User: A leucine on one of the target's helices sits where a loop and a helix of my binder meet. The target is a DUF4250 domain-containing protein from Marinomonas, and the minibinder has 93 residues.

Target: MNLNNQNIASMDINMLFSIINLKLRNDFSSLSSLCASFEIDEQRLIERLKSGGFHFETKENQFKRDSL

Starting binder: SNFANMSAEEEFRWAKRKARSMIRQALELGVSAPDDVLRLFEDLAELNGFSYERESETVLVLTLQKGARLRITVEPADEEEAENGEPLRLILQ

The two are predicted to dock like this:
Amino acid sequence: MNLNNQNIASMDINMLFSIINLKLRNDFSSLSSLCASFEIDEQRLIERLKSGGFHFETKENQFKRDSL
Amino acid sequence: SNFANMSAEEEFRWAKRKARSMIRQALELGVSAPDDVLRLFEDLAELNGFSYERESETVLVLTLQKGARLRITVEPADEEEAENGEPLRLILQ
């Protein structure tokens, strides 16, 4: 089973963070290319991770835990 | 709630059940290289405030809240296991 819009909505948020970062580190040079490859709504993914206290850093191509 | 009264042994058994569940989820999502699976555990340990020590590309040790240590070994499946559709060998100690 691959990442898709349904499981990014329901997966444990910490697991989602780790899985997405792993794939960005290993397989995709940008968040948009990851989302295009899995046919995932990029804005929904960003918003889901934002709800868990994570934001995307383009320079590092990784989600990071919010400060403070 | 008996969480505060959980012994180190009870915490260890609980952690083994959780580790098996998390590896099953990782496999369902196409994460199957042993090093990659252990990186997921490292992230989850950091997010939950557990300490950890990576012993090799295939071995990670977590230190749980009651002081128990869970040693997680993830290796490629052997030929018989791979033929049976089991992509990874998991050992929890």
């Amino acid at each position: 089973m691959n990442l898709n819009n349904q499981n990014i909505a329901s997966m444990d948020i910490n697991m989602l963070f780790s899985i997405i970062n792993l794939k960005l580190r290993n397989d995709f040079s940008s968040l948009s290319s990851l989302c295009a490859s899995f046919e995932i709504d990029e804005q929904r993914l960003i918003e889901r991770l934002k709800s868990g206290g994570f934001h995307f850093e383009t320079k590092e191509n990784q989600f990071k835990r919010d400060s403070l | 709630s008996n969480f505060a009264n959980m012994s180190a042994e009870e915490e260890f058994r609980w952690a083994k059940r959780k580790a098996r569940s998390m590896i099953r989820q990782a496999l369902e999502l196409g994460v199957s290289a042993p090093d990659d699976v252990l990186r997921l555990f490292e992230d989850l340990a950091e997010l939950n405030g557990f300490s950890y020590e990576r012993e090799s590309e295939t071995v990670l040790v977590l230190t749980l809240q009651k002081g128990a240590r869970l040693r997680i070994t993830v290796e490629p499946a052997d030929e018989e296991e791979a033929e049976n559709g089991e992509p990874l060998r998991l050992i929890l100690q």

How do they fit together?

Expert: That leucine is target L22, on a helical face it shares with N14, M15, F17, S18 and I19. The binder meets this face with helix 1, helix 2 and the loop between them. Every structure and every change in binding here comes from computation, not measurement.

User: The first round swaps binder L29→V, D43→N and L47→G. Does that leave binding unchanged?

Expert: No, predicted binding falls sharply. Glycine at the binder's position 47 gives up the leucine's contacts with target F17 and F54. Binder V29 trades target M11 for L3, while N43 keeps the hydrogen bond to target S18. Stripping a hydrophobic side chain from a helix is a plausible cause, but the swaps cannot be separated. The start remains the best design so far.

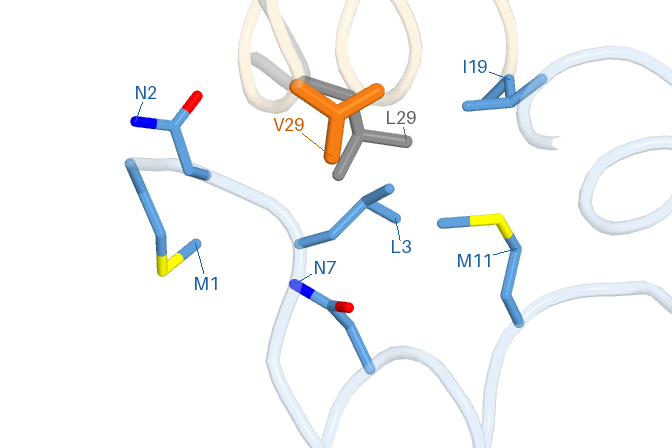
L29→V near target L3, M11 and I19, with the old side chain gray, the new one orange and target residues blue. Here and below, any dashes link polar atoms that lie close in one sampled model; a bond that most other predictions lack is treated as absent in the text.

User: Following A26→L in helix 1, how does the binder compare with the best design so far?

Expert: It is predicted to bind worse. The leucine reaches target M15 and I19, where alanine only grazes M15. However, binder L40 loses target L22 and binder L44 loses target M15, suggesting that the added bulk displaces helix 2. The alanine stays.

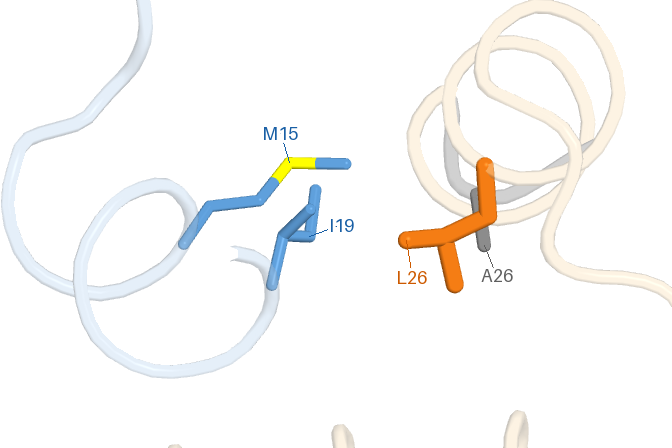
A26→L beside target M15 and I19.

User: How would A19→I, L29→Y and L44→Y change engagement with the target?

Expert: Predicted engagement stays about level, so none is kept. Binder Y29 extends its reach to target M1, N2, L3 and N7, but Y44 gives up the leucine's contacts with target N14 and M15. Binder position 19 stays clear of the target. Gains and losses may cancel.

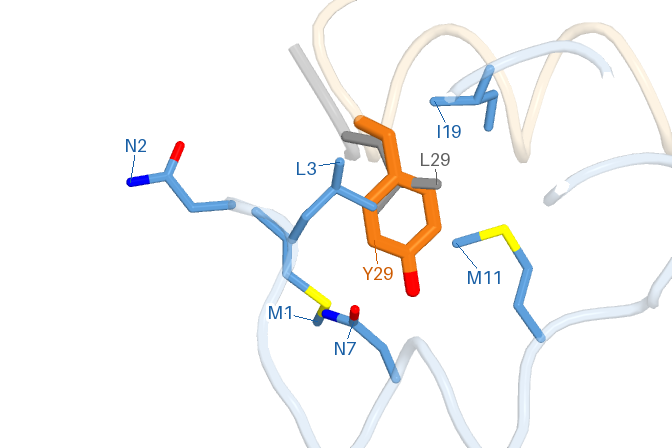
L29→Y with target M1, N2, L3, N7, M11 and I19.

User: Do Q25→K, R39→M and D43→A leave binding unchanged?

Expert: No, predicted binding drops steeply, and the model cannot place the binder reliably. Alanine cannot make the side-chain hydrogen bond from binder D43 to target S18, which may matter more than relieving the like-charge pairing of binder R39 and target R25. No swap is isolated, and all are dropped.

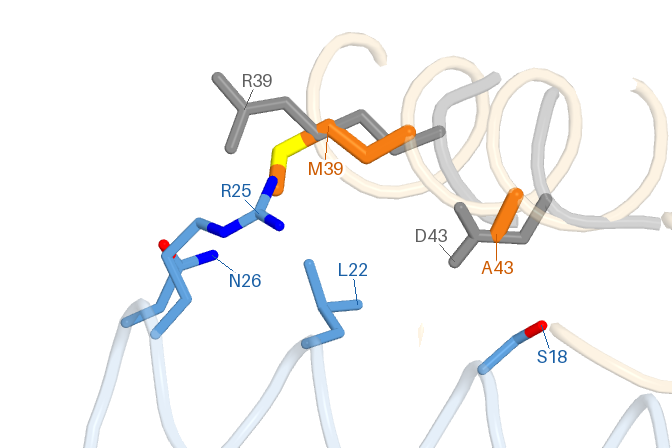
R39→M and D43→A near target S18, L22, R25 and N26.

User: Following L40→Q in helix 2, how does the binder compare?

Expert: It is expected to bind far worse, with no trustworthy arrangement of the complex. Binder L40 nestles against target S18, I19 and L22. A polar amide is probably costly to bury in that largely greasy patch, so leucine stays.

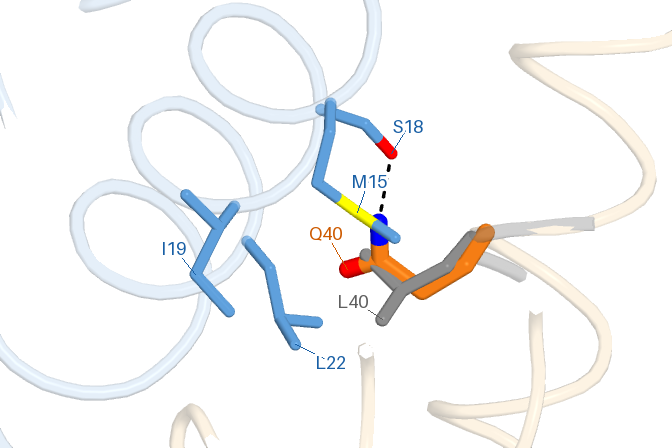
L40→Q facing target M15, S18, I19 and L22.

User: How would L38→F, also in helix 2, change engagement?

Expert: It leaves modelled engagement about the same and is not kept. Neither side chain has a lasting contact with the target. Binder L40 and L44 lose some packing and binder M22 gains target M15, with little net effect.

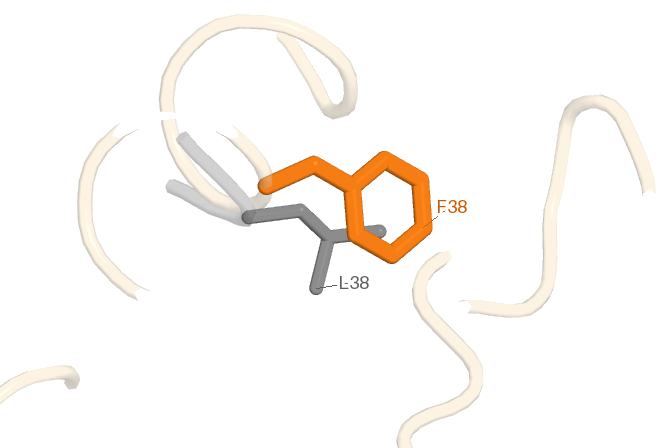
L38→F, with no target residue near enough to draw.

User: Does K18→R in helix 1 leave binding unchanged?

Expert: Yes, predicted binding is essentially unchanged. The lysine makes no stable contact, and the arginine only brushes target D12. The charges are complementary, but so light a touch seems to add little. The start still stands.

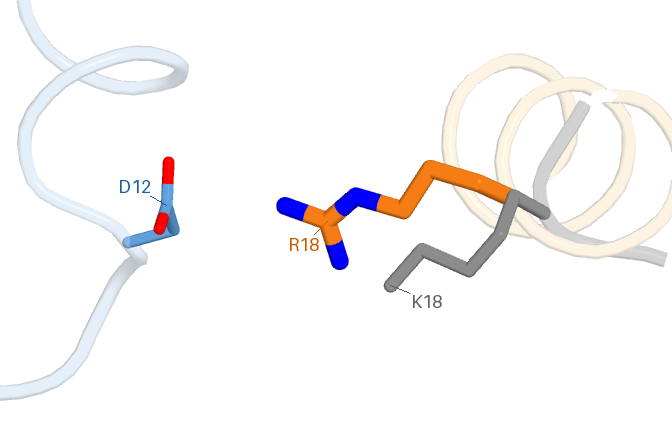
K18→R near target D12.

User: Following V31→L, R39→Q and E80→D, how does the binder compare?

Expert: It is predicted to bind comparably. In the loop, binder L31 keeps target L22 and adds I19. Binder Q39 replaces the like-charge pairing with a hydrogen bond to target R25, while position 80 lies off the interface. Binder L44 loses target M15, but the contacts do not clearly explain why the favorable chemistry brings no gain. Nothing carries forward.

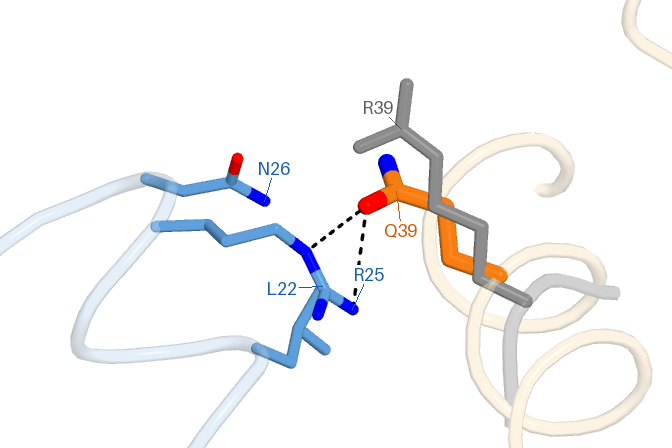
R39→Q beside target L22, R25 and N26.

User: How would G30→M, L40→W and L47→F change engagement?

Expert: They greatly weaken predicted engagement, leaving the binder's placement uncertain. Big aromatic rings may not fit where binder L40 meets target I19 and L22, or where L47 meets target F17 and F54. The loop may also need its glycine's flexibility. Any of these could be responsible, and the set is discarded.

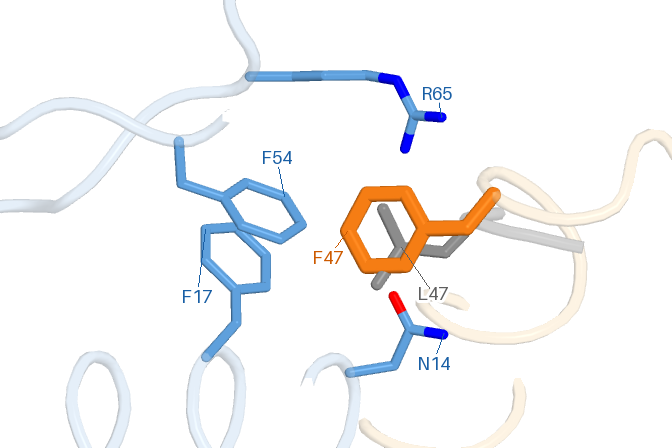
L47→F near target N14, F17, F54 and R65.

User: Does V31→G alone leave binding unchanged?

Expert: No, computed binding falls a long way, and no dependable complex emerges. Binder V31 rests against target L22. Glycine removes that hydrophobic cover and probably loosens the loop, so valine stays.

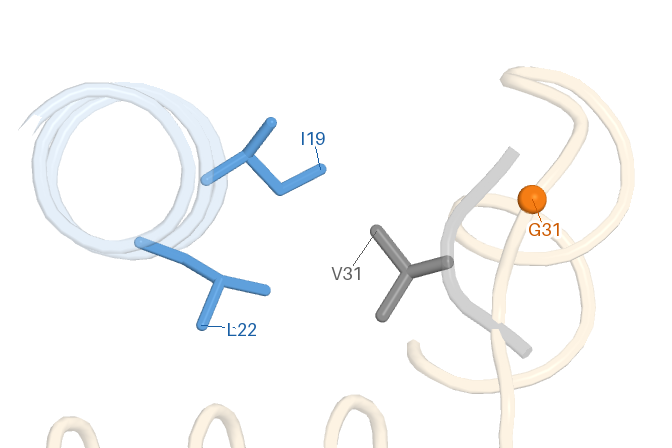
V31→G beside target I19 and L22.

User: Following L47→M, how does the binder compare?

Expert: It is predicted to bind worse. Methionine still touches target N14 and F17 but misses F54, and binder L44 loses target M15. The branched leucine seems to fill this aromatic corner better than a flexible, unbranched chain, and it is retained.

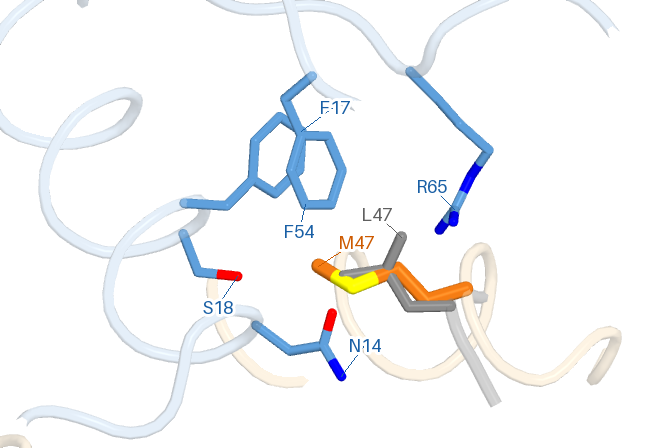
L47→M among target N14, F17, S18, F54 and R65.

User: How would E28→W, V31→A and R39→Y change engagement?

Expert: They weaken it severely in the prediction, which finds no convincing way to dock the binder. Alanine shrinks the loop's cover over target L22, echoing the glycine swap, but the new aromatic side chains could also interfere. None is adopted.

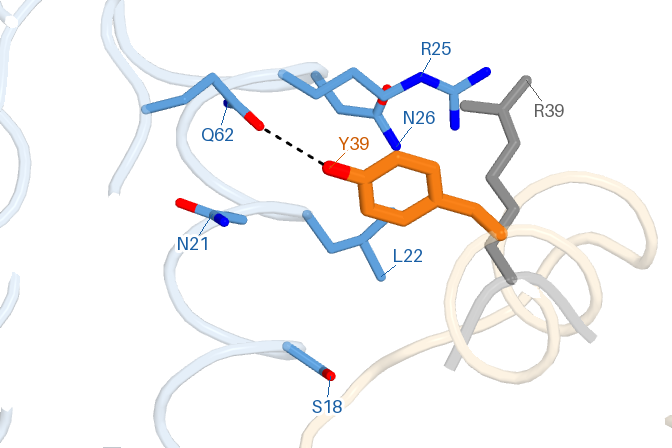
R39→Y near target S18, L22, R25 and N26.

User: Does E28→D in helix 1 leave binding unchanged?

Expert: Yes, the prediction is about the same. Binder position 28 hydrogen-bonds to target M1 from backbone to backbone, and the shorter acid preserves that link. The swap is not kept.

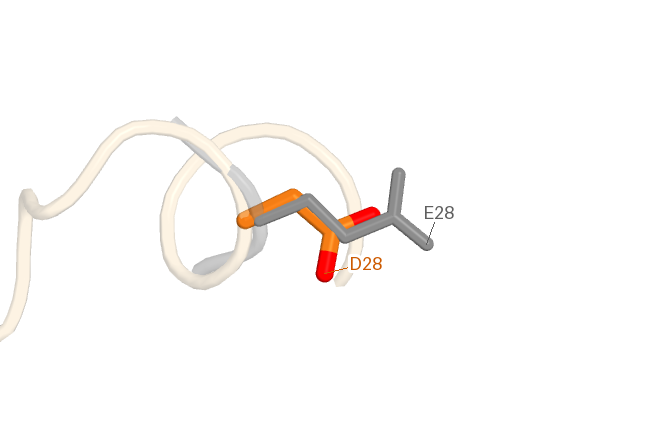
E28→D, with no target residue within drawing range.

User: Following E28→T, how does the binder compare?

Expert: It is expected to bind comparably. Threonine keeps the backbone bond and also leans against target M1. Neither the lost charge nor the added contact appears to count for much, and the start remains the best design so far.

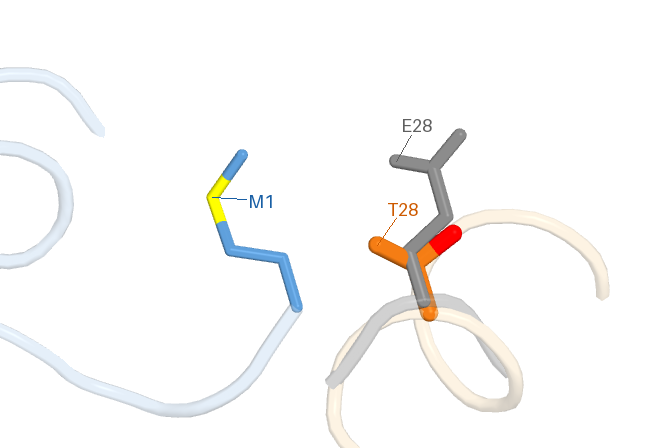
E28→T next to target M1.

User: How would D36→S in helix 2 change engagement?

Expert: It weakens predicted engagement. Serine still touches target L22 but loses the aspartate's hydrogen bond to target N26. It is probably too short to reach that residue, so aspartate stays.

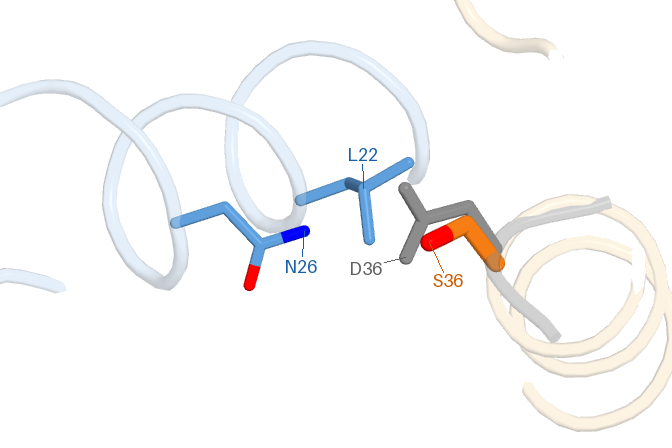
D36→S with target L22 and N26.

User: Do Q25→L, E28→F and G30→D leave binding unchanged?

Expert: No, predicted binding goes down. Binder L25 settles against target M11, M15 and I19, but L29 loses target M11. Binder F28 touches target M1 without the backbone hydrogen bond, and D30 lacks the glycine's faint contacts. Extra hydrophobic contact may not repay a disturbed turn into the loop, though no single swap can be blamed. All are dropped.

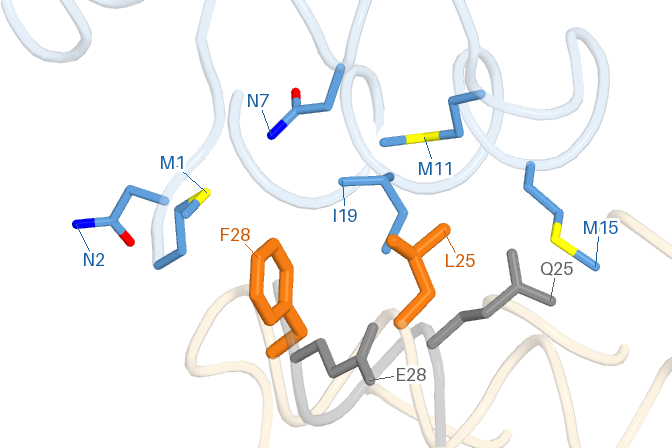
Q25→L and E28→F near target M1, M11, M15 and I19.

User: Following A15→V, K18→R and E28→Q, how does the binder compare?

Expert: It is predicted to bind better, and this becomes the best design so far. Binder R18 now forms a salt bridge with target D12, Q28 keeps the backbone bond to target M1, and Q25 closes in on target M15. Binder V15 does not contact the target. The salt bridge is an attractive explanation, but K18→R alone makes little difference, so the credit belongs to the combination.

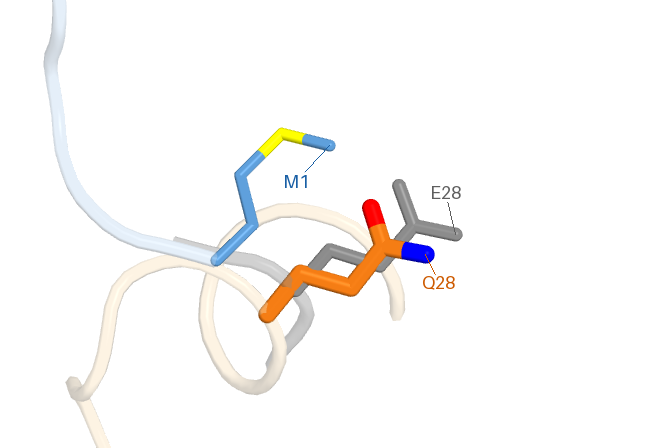
E28→Q beside target M1.

User: How would D36→Y, L44→E and E46→M change that design's engagement?

Expert: They leave computed engagement roughly unchanged. Binder Y36 replaces the hydrogen bond to target N26 with packing against it. Binder E44 loses target M15 and only skims N14, while M46 and D43 gain target F17. These shifts may offset one another, and the set is not carried forward.

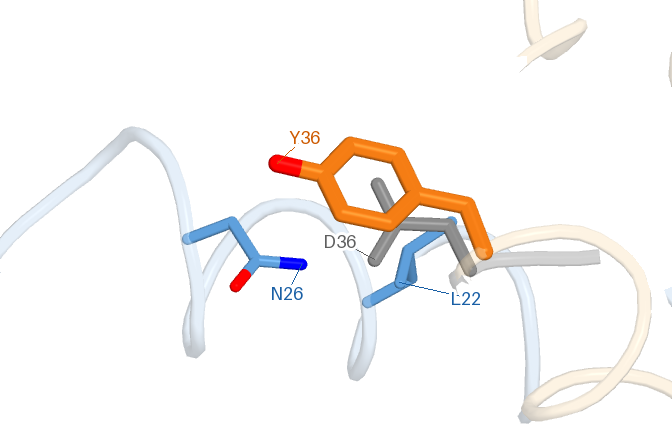
D36→Y alongside target L22 and N26.

User: Does L29→A leave binding unchanged?

Expert: No, predicted binding goes up, and the swap is kept. Alanine gives up target M11 but retains L3, I19 and the backbone hydrogen bond to K23. Binder Q25 gains a hydrogen bond to the backbone of target D12, and Q28 moves its backbone bond from target M1 to N2. The smaller side chain may let helix 1 seat differently, although size is no simple rule, since tyrosine is tolerated here alongside other swaps.

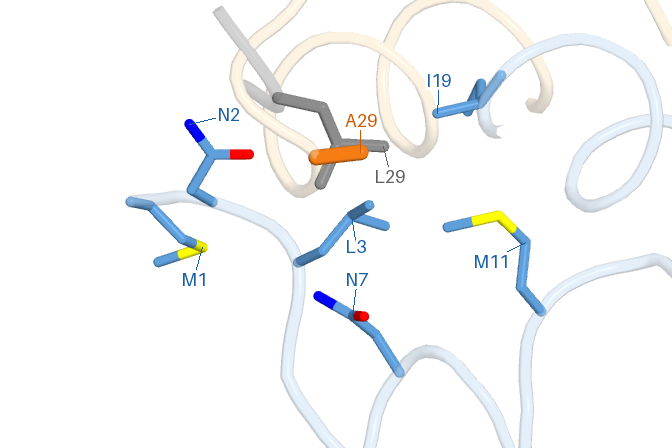
L29→A with target L3, M11 and I19.

User: Which design is best overall?

Expert: The one carrying A15→V, K18→R, E28→Q and L29→A. It is predicted to bind far better than the start, with a confidently modelled interface.

Final binder: SNFANMSAEEEFRWVKRRARSMIRQALQAGVSAPDDVLRLFEDLAELNGFSYERESETVLVLTLQKGARLRITVEPADEEEAENGEPLRLILQ

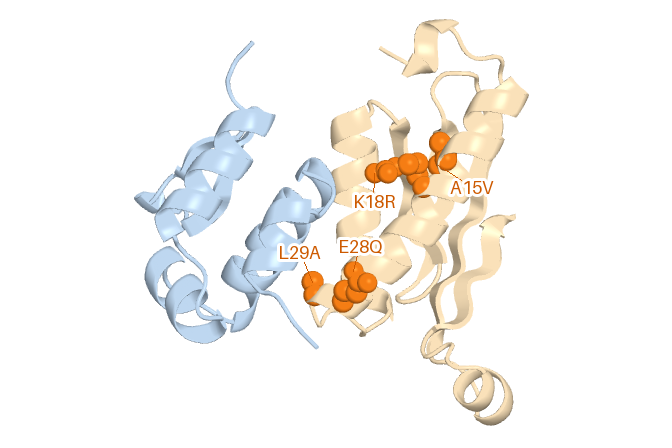
The final complex, with the target pale blue, the binder pale orange and the side chains that differ from the start as orange spheres.

User: What does this target want from a binder?

Expert: The predictions favor a hydrophobic core: leucine at binder position 40 against target I19 and L22, valine or perhaps leucine at 31 over target L22, and leucine at 47 against target F17 and F54. At the edge, they favor aspartate over serine at binder 36, although its bond to target N26 is absent from the final model. Binder D43 keeps its hydrogen bond to target S18, but is never swapped alone.

Along binder helix 1, they favor alanine at 26 and 29, Q25 reaching the backbone of target D12, and R18 pairing with that residue's charge in the company of V15 and Q28. Binder position 28 accepts several polar side chains that preserve a backbone bond to the target's N-terminal loop.

The predictions argue against glutamine at binder 40, glycine at 31, methionine at 47 and leucine at 26. They also caution against adding bulk simply to touch more of the target, because new contacts often come with losses elsewhere.